# Nanobody variants against a bacterial DUF2750 domain-containing protein

The target is a DUF2750 domain-containing protein from bacteria.

Target sequence: MTQSASQAWAFYREVAAAKTLWTVEDDVGYPAPKTAEGRRAQPFWSSQSRAAKVVAEVPAYAAFSPVAIPWDRFCETWVPDLMQDGLLVGVNWSGPRATGFDMEPEELKRNVQALIEDPKLRAPSA

Starting nanobody: QVQLVESGGGVVQPGRSLRLSCAASGFTIEIHAVGWYRQAPGKQRELVASILSRSNRINYADSVKGRFTISRDNSKNTMYLQMNSLKPEDTAVYYCAKQPRYGGIPKGIYWGQGTQVTVSS

Folding the sequences together gives this model.
């Protein structure tokens, strides 16, 4: 299992358990930086502490504050909105540049929802 | 398609009140930074009031603090501006607006068509 796939799996498990995920917001809105593949992504984190670490350690994020999103609101409201804007979602971005795994919003929704509906699927692959 | 439609403008005497409405479609008003701007003839468009998404933080221009109140009704996907104690200097076309995501798509702010507010005796 690659580090990116392992971090995405941790995101899915943590969100499925907590029914909450996190983004960051300032007085203007949400970050949506361009990824290495050229598409823009809004970052999300599976815990407050993960988001807070990025805010504390990455200068580009210092003006943002973590914002909790209930899972039901993410599915109902955020996923359609992100799709309309053509955005990817960043998954537990970390490190000095706050980078990491990106995916389509619908894929994130499906993966987390599958773990919510069947907890036996949370087991890591061998 | 993002669409914003303002209503409620008109001609009123100083000291009176108006309530502006902004009906939004094509996006969910609850999760975006939205606001009211105004433009008087020959002047630049200026922010009047804004409301952030989940924090519900509200900002007002100094010239309207204590007189204007921004609000939204998420069930109707509608934003409002209650304007009390109107003054002649409040005369302008008022626009509602949706802010883009910070560092996002380079389309800029989505604007409504505007509604005229005229305060004169």
């Amino acid at each position: 299992m690659t580090q990116s796939a392992s971090q995405a799996w941790a995101f899915y498990r943590e969100v499925a358990a907590a029914k909450t995920l996190w983004t960051v917001e300032d007085d203007v809105g949400y970050p949506a930086p361009k990824t290495a593949e050229g598409r823009r992504a809004q970052p999300f984190w599976s815990s407050q502490s993960r988001a807070a670490k990025v805010v504390a350690e990455v200068p580009a994020y210092a003006a943002f504050s973590p914002v909790a999103i209930p899972w039901d609101r993410f599915c109902e409201t955020w996923v359609p909105d992100l799709m309309q804007d053509g955005l990817l979602v960043g998954v537990n971005w970390s490190g000095p540049r706050a980078t990491g795994f990106d995916m389509e919003p619908e894929e994130l929704k499906r993966n987390v929802q599958a773990l919510i509906e069947d907890p036996k699927l949370r087991a890591p692959s061998a | 398609q993002v669409q914003l439609v303002e209503s409620g403008g008109g001609v009123v005497q100083p000291g009176r009140s108006l309530r502006l409405s902004c009906a939004a479609s094509g996006f969910t008003i609850e999760i975006h930074a939205v606001g009211w701007y105004r433009q008087a003839p020959g002047k630049q468009r200026e922010l009047v009031a804004s409301i952030l998404s989940r924090s519900n933080r509200i900002n007002y221009a100094d010239s309207v603090k204590g007189r204007f109140t921004i609000s939204r009704d998420n069930s109707k996907n509608t934003m409002y501006l209650q304007m009390n104690s109107l003054k002649p200097e409040d005369t302008a076309v008022y626009y509602c607006a949706k802010q883009p995501r910070y560092g996002g798509i380079p389309k800029g702010i989505y604007w409504g068509q505007g509604t005229q507010v005229t305060v004169s005796s």

All structures and outcomes described here are computed predictions, and none is a laboratory measurement.

## 1. P100T

The starting nanobody is the current lead, and its CDR3 residue P100 only grazes target V28. What does P100T do?

Prediction: The change is predicted to weaken binding and is dropped. The variant cannot be placed reliably on the target. So slight a contact hardly explains the loss, but proline's ring restricts the backbone and may help hold CDR3 in shape.

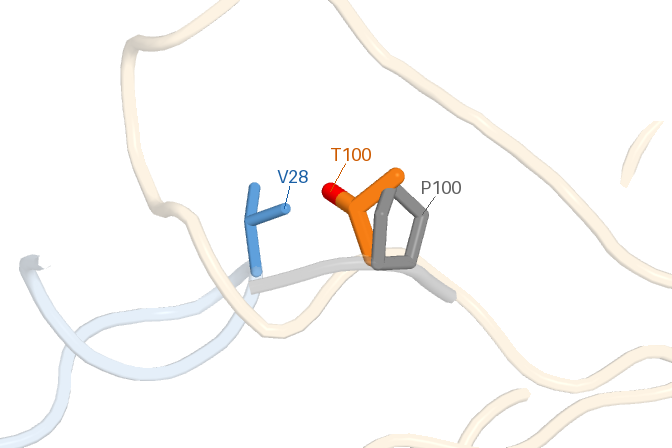
P100T beside target V28, with the old side chain in gray, the new one in orange and the target in blue. Each close-up shows one of several predicted models, with close polar atoms joined by dashes; the text follows the consensus of the predictions, so the two can differ.

## 2. R101L

In CDR3, R101 forms salt bridges with target D81 and D85, hydrogen-bonds to Q42 and lies against Y30, A32 and L87. How does R101L fare?

Prediction: Computed binding goes down, so R101 stays. No dependable binding position emerges. Leucine offers a nonpolar surface, but it probably leaves the target's aspartates without a charged partner.

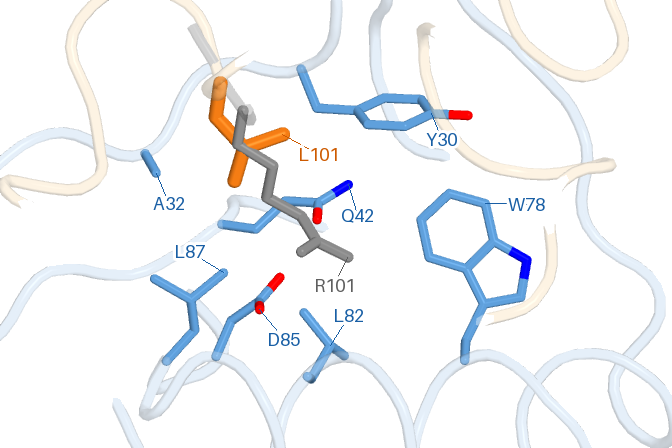
R101L among target Y30, A32, Q42, D85 and L87.

## 3. H32Y

H32 in CDR1 rests against D81 on a target helix and hydrogen-bonds to it. What follows from H32Y?

Prediction: Predicted affinity falls, and the current lead keeps histidine. The modelled complex is too uncertain to show new contacts. Tyrosine can also donate a hydrogen bond, but its hydroxyl may reach too far to meet target D81.

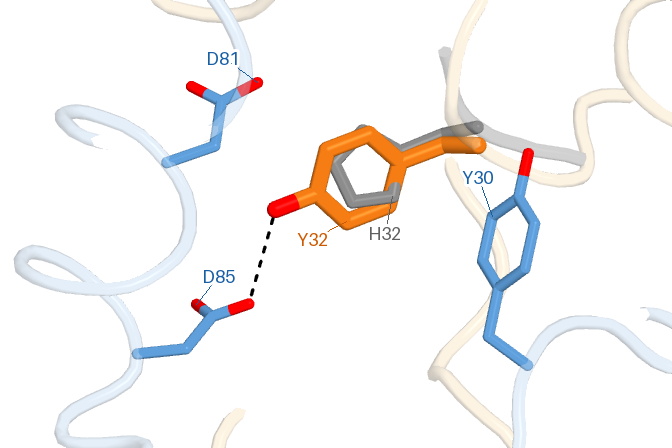
H32Y near target Y30, D81 and D85.

## 4. Y102V

Y102 in CDR3 touches target V28 and F64, while its backbone hydrogen-bonds to the backbone of target Y30 and A32. What is the effect of Y102V?

Prediction: This change is predicted to be damaging and is left behind. Where the variant sits is unclear. Valine likely cannot cover the surface that the ring does, and its branching near the backbone may disturb the pairing with the target loop.

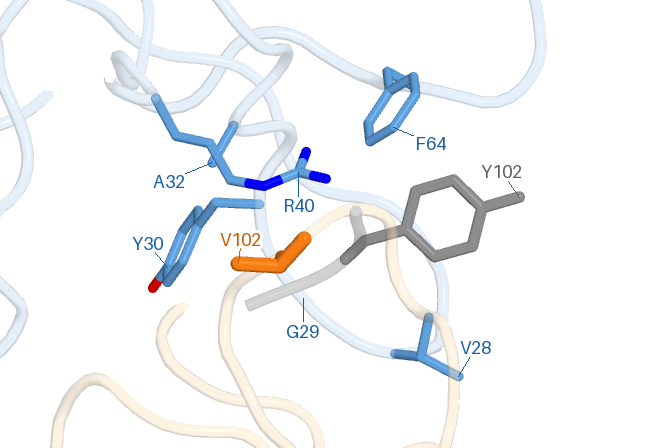
Y102V with target V28, Y30, A32, R40 and F64.

## 5. I31A

I31 in CDR1 nestles against the target's helical residues T77, W78 and D81, and has a backbone hydrogen bond with target Y30. What happens with I31A?

Prediction: Alanine is predicted to weaken binding, so I31 remains. The variant has no trustworthy placement. A lone methyl group presumably fills too little of the space against the helix.

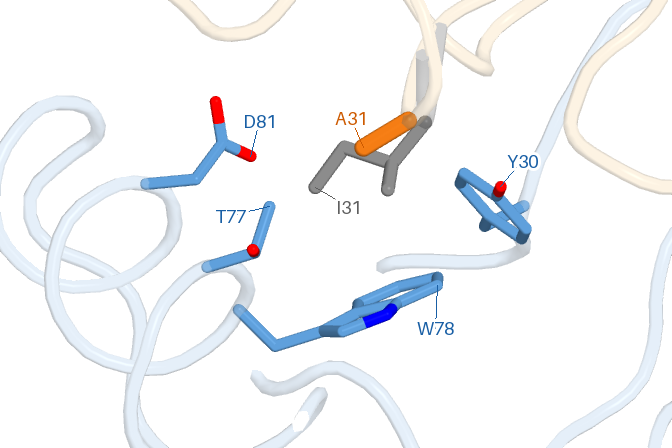
I31A overlaid on the earlier design's pose, with target Y30, T77, W78 and D81.

## 6. R57K

R57 in CDR2 makes a salt bridge with D27 in a target loop. How does R57K compare?

Prediction: The change is predicted to be tolerated, with binding about level, and the current lead is unchanged. K57 only brushes target D27, and binder R54 now lies near the like-charged target R73. A positive charge close to the acidic loop may be enough at position 57, even without a direct salt bridge.

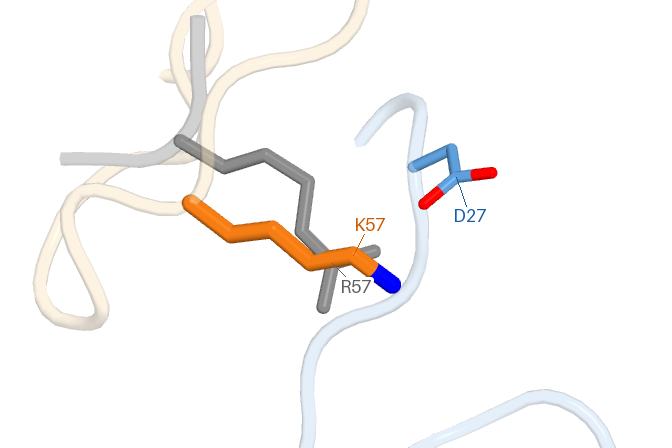
R57K next to target D27.

## 7. R54P

R54 in CDR2 leans on V67 in a target strand. What comes of R54P?

Prediction: Predicted affinity rises, and this variant becomes the current lead. P54 contacts target T23, E25, V67, I69 and W78. Binder S55 takes over from S53 in hydrogen-bonding to target E25, binder T28 gains hydrogen bonds to target D81, and binder R101 loses its bond to target Q42.

A compact, uncharged ring probably suits the nonpolar patch of V67, I69 and W78. Stiffening CDR2 and removing a positive charge from the neighborhood of target R73 may also help.

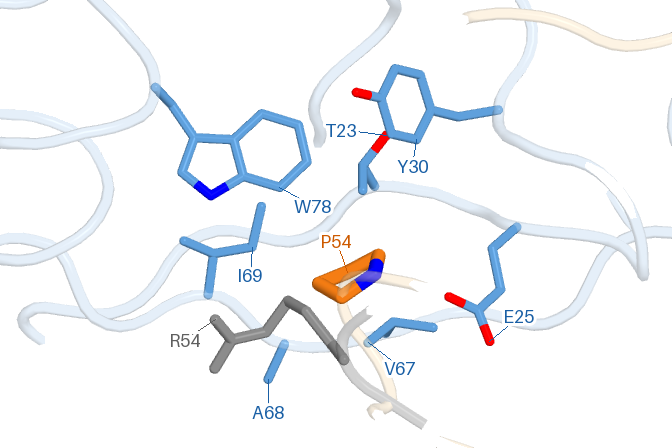
R54P among target T23, E25, V67, I69 and W78.

## 8. R57N

With P54 in place, binder R57 still pairs with target D27. What does R57N do to this design?

Prediction: Computed binding goes down, and R57 is retained. N57 loses the salt bridge and makes only faint contact with target E25. Since lysine is tolerated in the earlier design, the likely cost is the loss of positive charge or reach beside this acidic stretch.

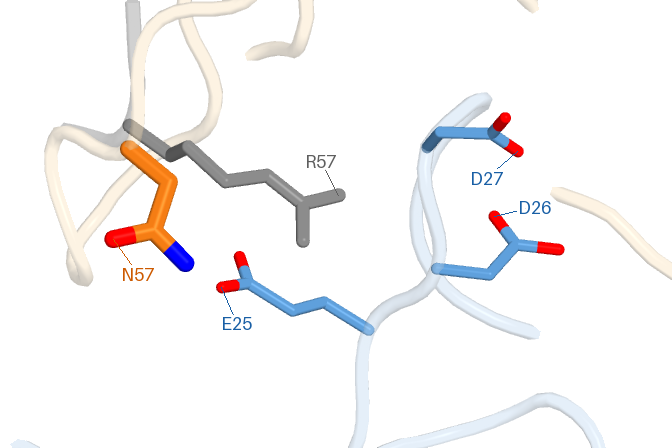
R57N alongside target E25, D26 and D27.

## 9. I31L

In the current lead, I31 sits against target T77, W78 and D81. How does I31L, a swap between isomers, turn out?

Prediction: Predicted affinity falls sharply, so the change is discarded. No reliable arrangement of the complex is found. Leucine matches isoleucine in size and nonpolar character but branches farther from the backbone, which suggests that this site is sensitive to shape.

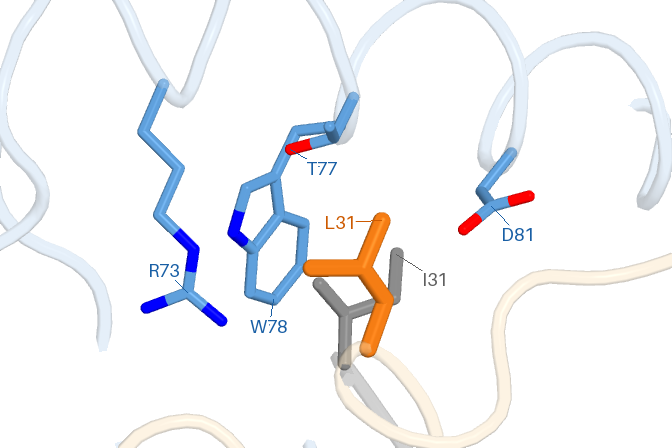
I31L beside target R73, T77, W78 and D81.

## 10. R101F

Binder R101 now hydrogen-bonds to target Y30, rests on Y30, D85 and L87, and keeps its salt bridges with D81 and D85. What is the result of R101F?

Prediction: The change is predicted to be severely damaging, and arginine stays. The variant's contacts cannot be assigned with confidence. With both leucine and phenylalanine faring poorly, nonpolar bulk seems unable to replace arginine's charge and hydrogen bonding.

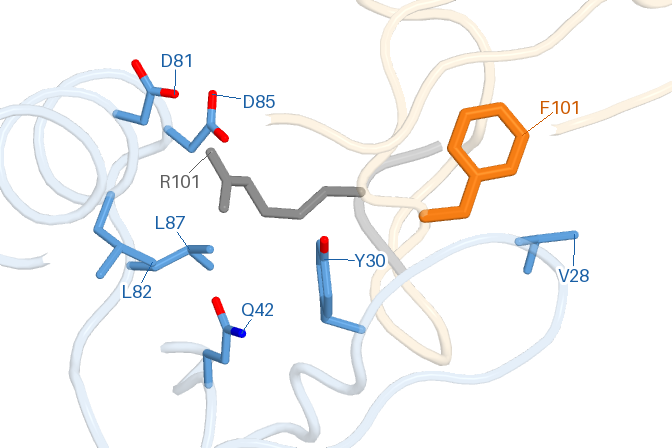
R101F among target Y30, Q42, D81, D85 and L87.

## 11. E30D

E30 in CDR1 forms a salt bridge with target R73 and touches T77. What happens when E30D shortens the side chain by one carbon?

Prediction: Aspartate is predicted to weaken binding and is not carried forward. D30 keeps the salt bridge and adds a backbone hydrogen bond with R73, but leaves T77. Binder T28 loses its hydrogen bonds to target D81, and binder P54 its contact with target E25, although binder S53 and R101 gain bonds to target Y30 and Q42, respectively. The shorter side chain may pull CDR1 out of position to reach R73.

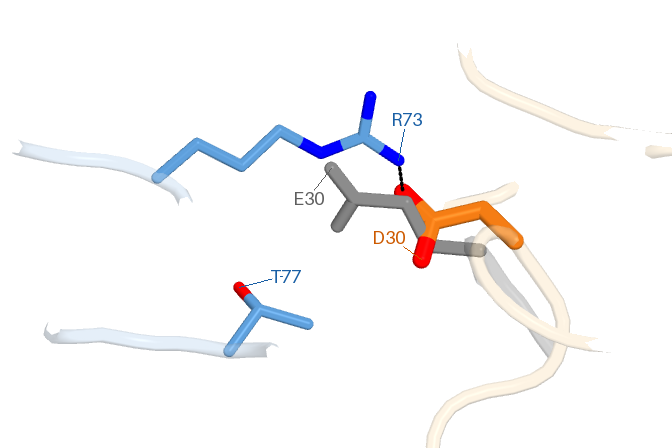
E30D with target R73 and T77.

## 12. I31F

Binder I31 meets the target helix at T77, W78 and D81. What if I31F puts an aromatic ring there?

Prediction: Computed binding goes down steeply, and the current lead stands. The variant's position on the target is uncertain. Although a ring could in principle stack with target W78, phenylalanine is probably too large and flat for the space isoleucine fills.

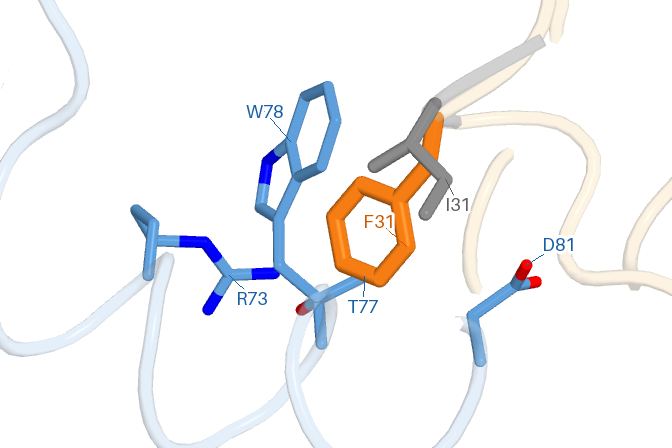
I31F overlaid on the earlier design's pose, with target R73, T77, W78 and D81.

## 13. G103R

G103 in CDR3 has no side chain and, in the current lead, only skims target Y30. How does G103R fare?

Prediction: The change is predicted to strengthen binding greatly, and it joins P54 in the current lead. R103 forms salt bridges with target D26 and D27 and lies along V28. Binder S53 and P54 gain contacts with target Y30, while binder R101 trades its hydrogen bond to Y30 for one to the backbone of target D81. Binder T28 loses a hydrogen bond to D81, and binder R57 loses its salt bridge with D27.

Arginine likely helps by reaching an acidic loop that glycine cannot engage, apparently taking over D27 from R57.

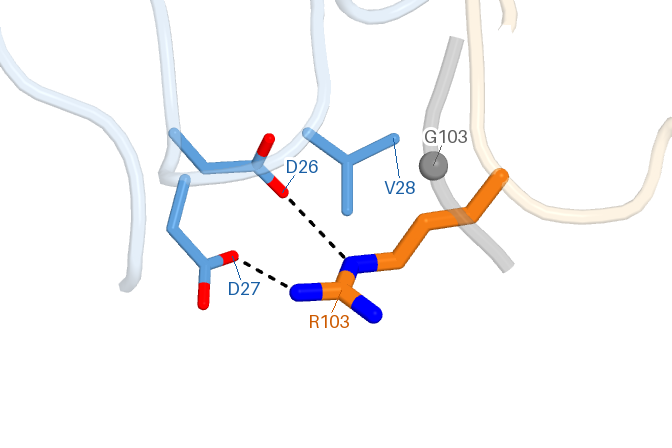
G103R beside target D26, D27 and V28.

## 14. A33S

A33 in CDR1 makes marginal contact with target V28. What does adding a hydroxyl through A33S do?

Prediction: Computed binding goes up, so the current lead now carries S33 with P54 and R103. Serine still only grazes V28, while binder I31 gains packing against target Y30. The contacts at position 33 do not explain the gain, though a small adjustment of CDR1 might.

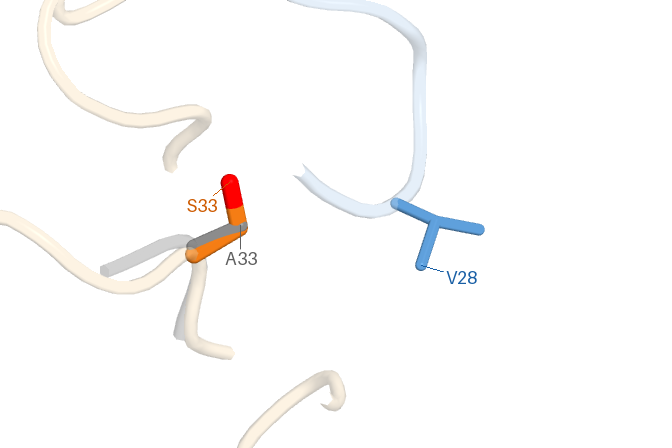
A33S near target V28.

## 15. F27L

F27 in CDR1 lies just within reach of target Q84. What follows from F27L?

Prediction: Predicted affinity falls by a large margin, and F27 is kept. L27 has no consistent contact with the target. Binder I31 and Q99 lose their packing against target Y30 and V28, respectively. Binder R101 gives up its hydrogen bond to the backbone of target D81 and settles against Y30, and binder R57 pairs with target E25.

These scattered effects suggest that F27 supports CDR1 from within, as an aromatic residue here often does in antibody domains.

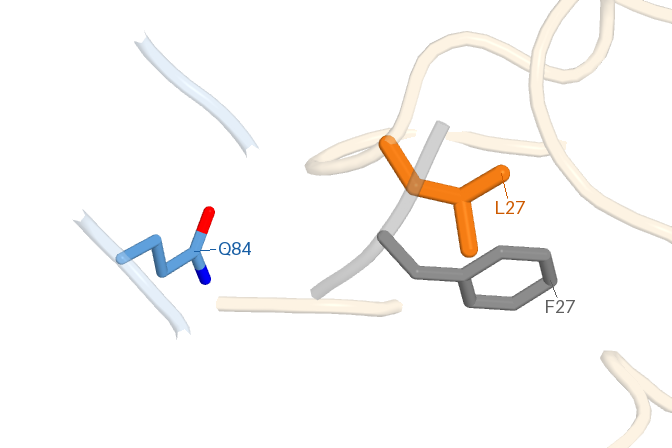
F27L next to target Q84.

## 16. I31Y

Binder I31 now fits against target Y30, T77, W78 and D81, with a backbone hydrogen bond to Y30. What is the effect of I31Y?

Prediction: Tyrosine is predicted to be highly damaging and is not adopted. The nanobody shifts on the target, with Y31 hydrogen-bonding to target R73 and lying against R73 and T77. In CDR3, Q99 and P100 leave target V28 and R101 loses its bond to target Q42, though the loop gains packing against target Y30 and W78. The ring seems not to fit isoleucine's site, in keeping with the shape preference suggested by alanine, leucine and phenylalanine.

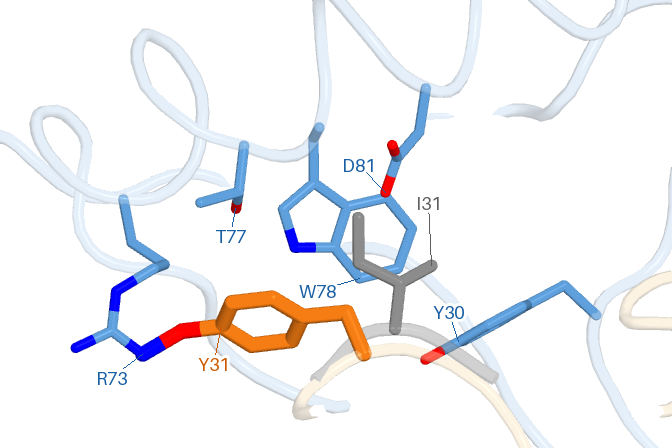
I31Y among target Y30, R73, T77, W78 and D81.

## Which design ranks highest?

The best design combines A33S, R54P and G103R. Its predicted binding is far better than that of the starting nanobody, and its interface is modelled with confidence.

Final sequence: QVQLVESGGGVVQPGRSLRLSCAASGFTIEIHSVGWYRQAPGKQRELVASILSPSNRINYADSVKGRFTISRDNSKNTMYLQMNSLKPEDTAVYYCAKQPRYRGIPKGIYWGQGTQVTVSS

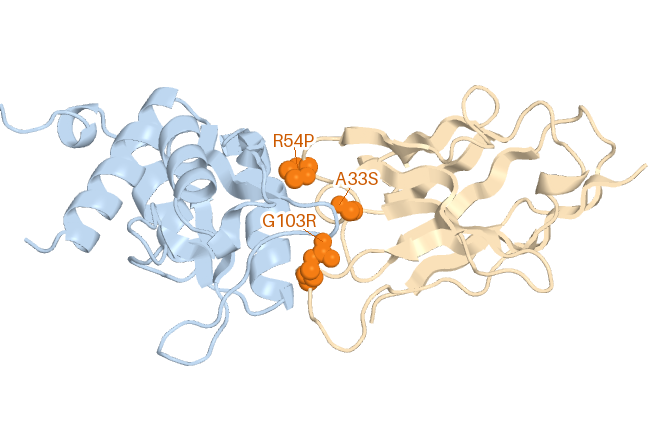
The whole final complex, with the target in pale blue, the binder in pale orange and the side chains changed by A33S, R54P and G103R as orange spheres.

## What does this target want from a binder?

The predictions favor positive charge from CDR3 at two acidic sites: R101 against target D81 and D85, and R103 against target D26 and D27. Between these arginines, tyrosine is preferred to valine at 102, where it ends up against target A32 and R40.

Along the target helix, the preferences in CDR1 are narrow. They are isoleucine at 31 against target Y30, T77, W78 and D81, histidine at 32 to hydrogen-bond with D81, and glutamate at 30 to reach R73. In CDR2, proline at 54 suits the nonpolar surface around target V67 and W78. Binder F27, S33 and P100 are also favored despite limited contact, perhaps because they shape the loops.

The predictions argue against nonpolar replacements for R101, a different size or branching at 31, tyrosine at 32 and a shorter acid at 30. They also favor keeping a positive charge at 57, at least before R103 is present. Even a residue that scarcely meets this target can be costly to replace in the modelled complex.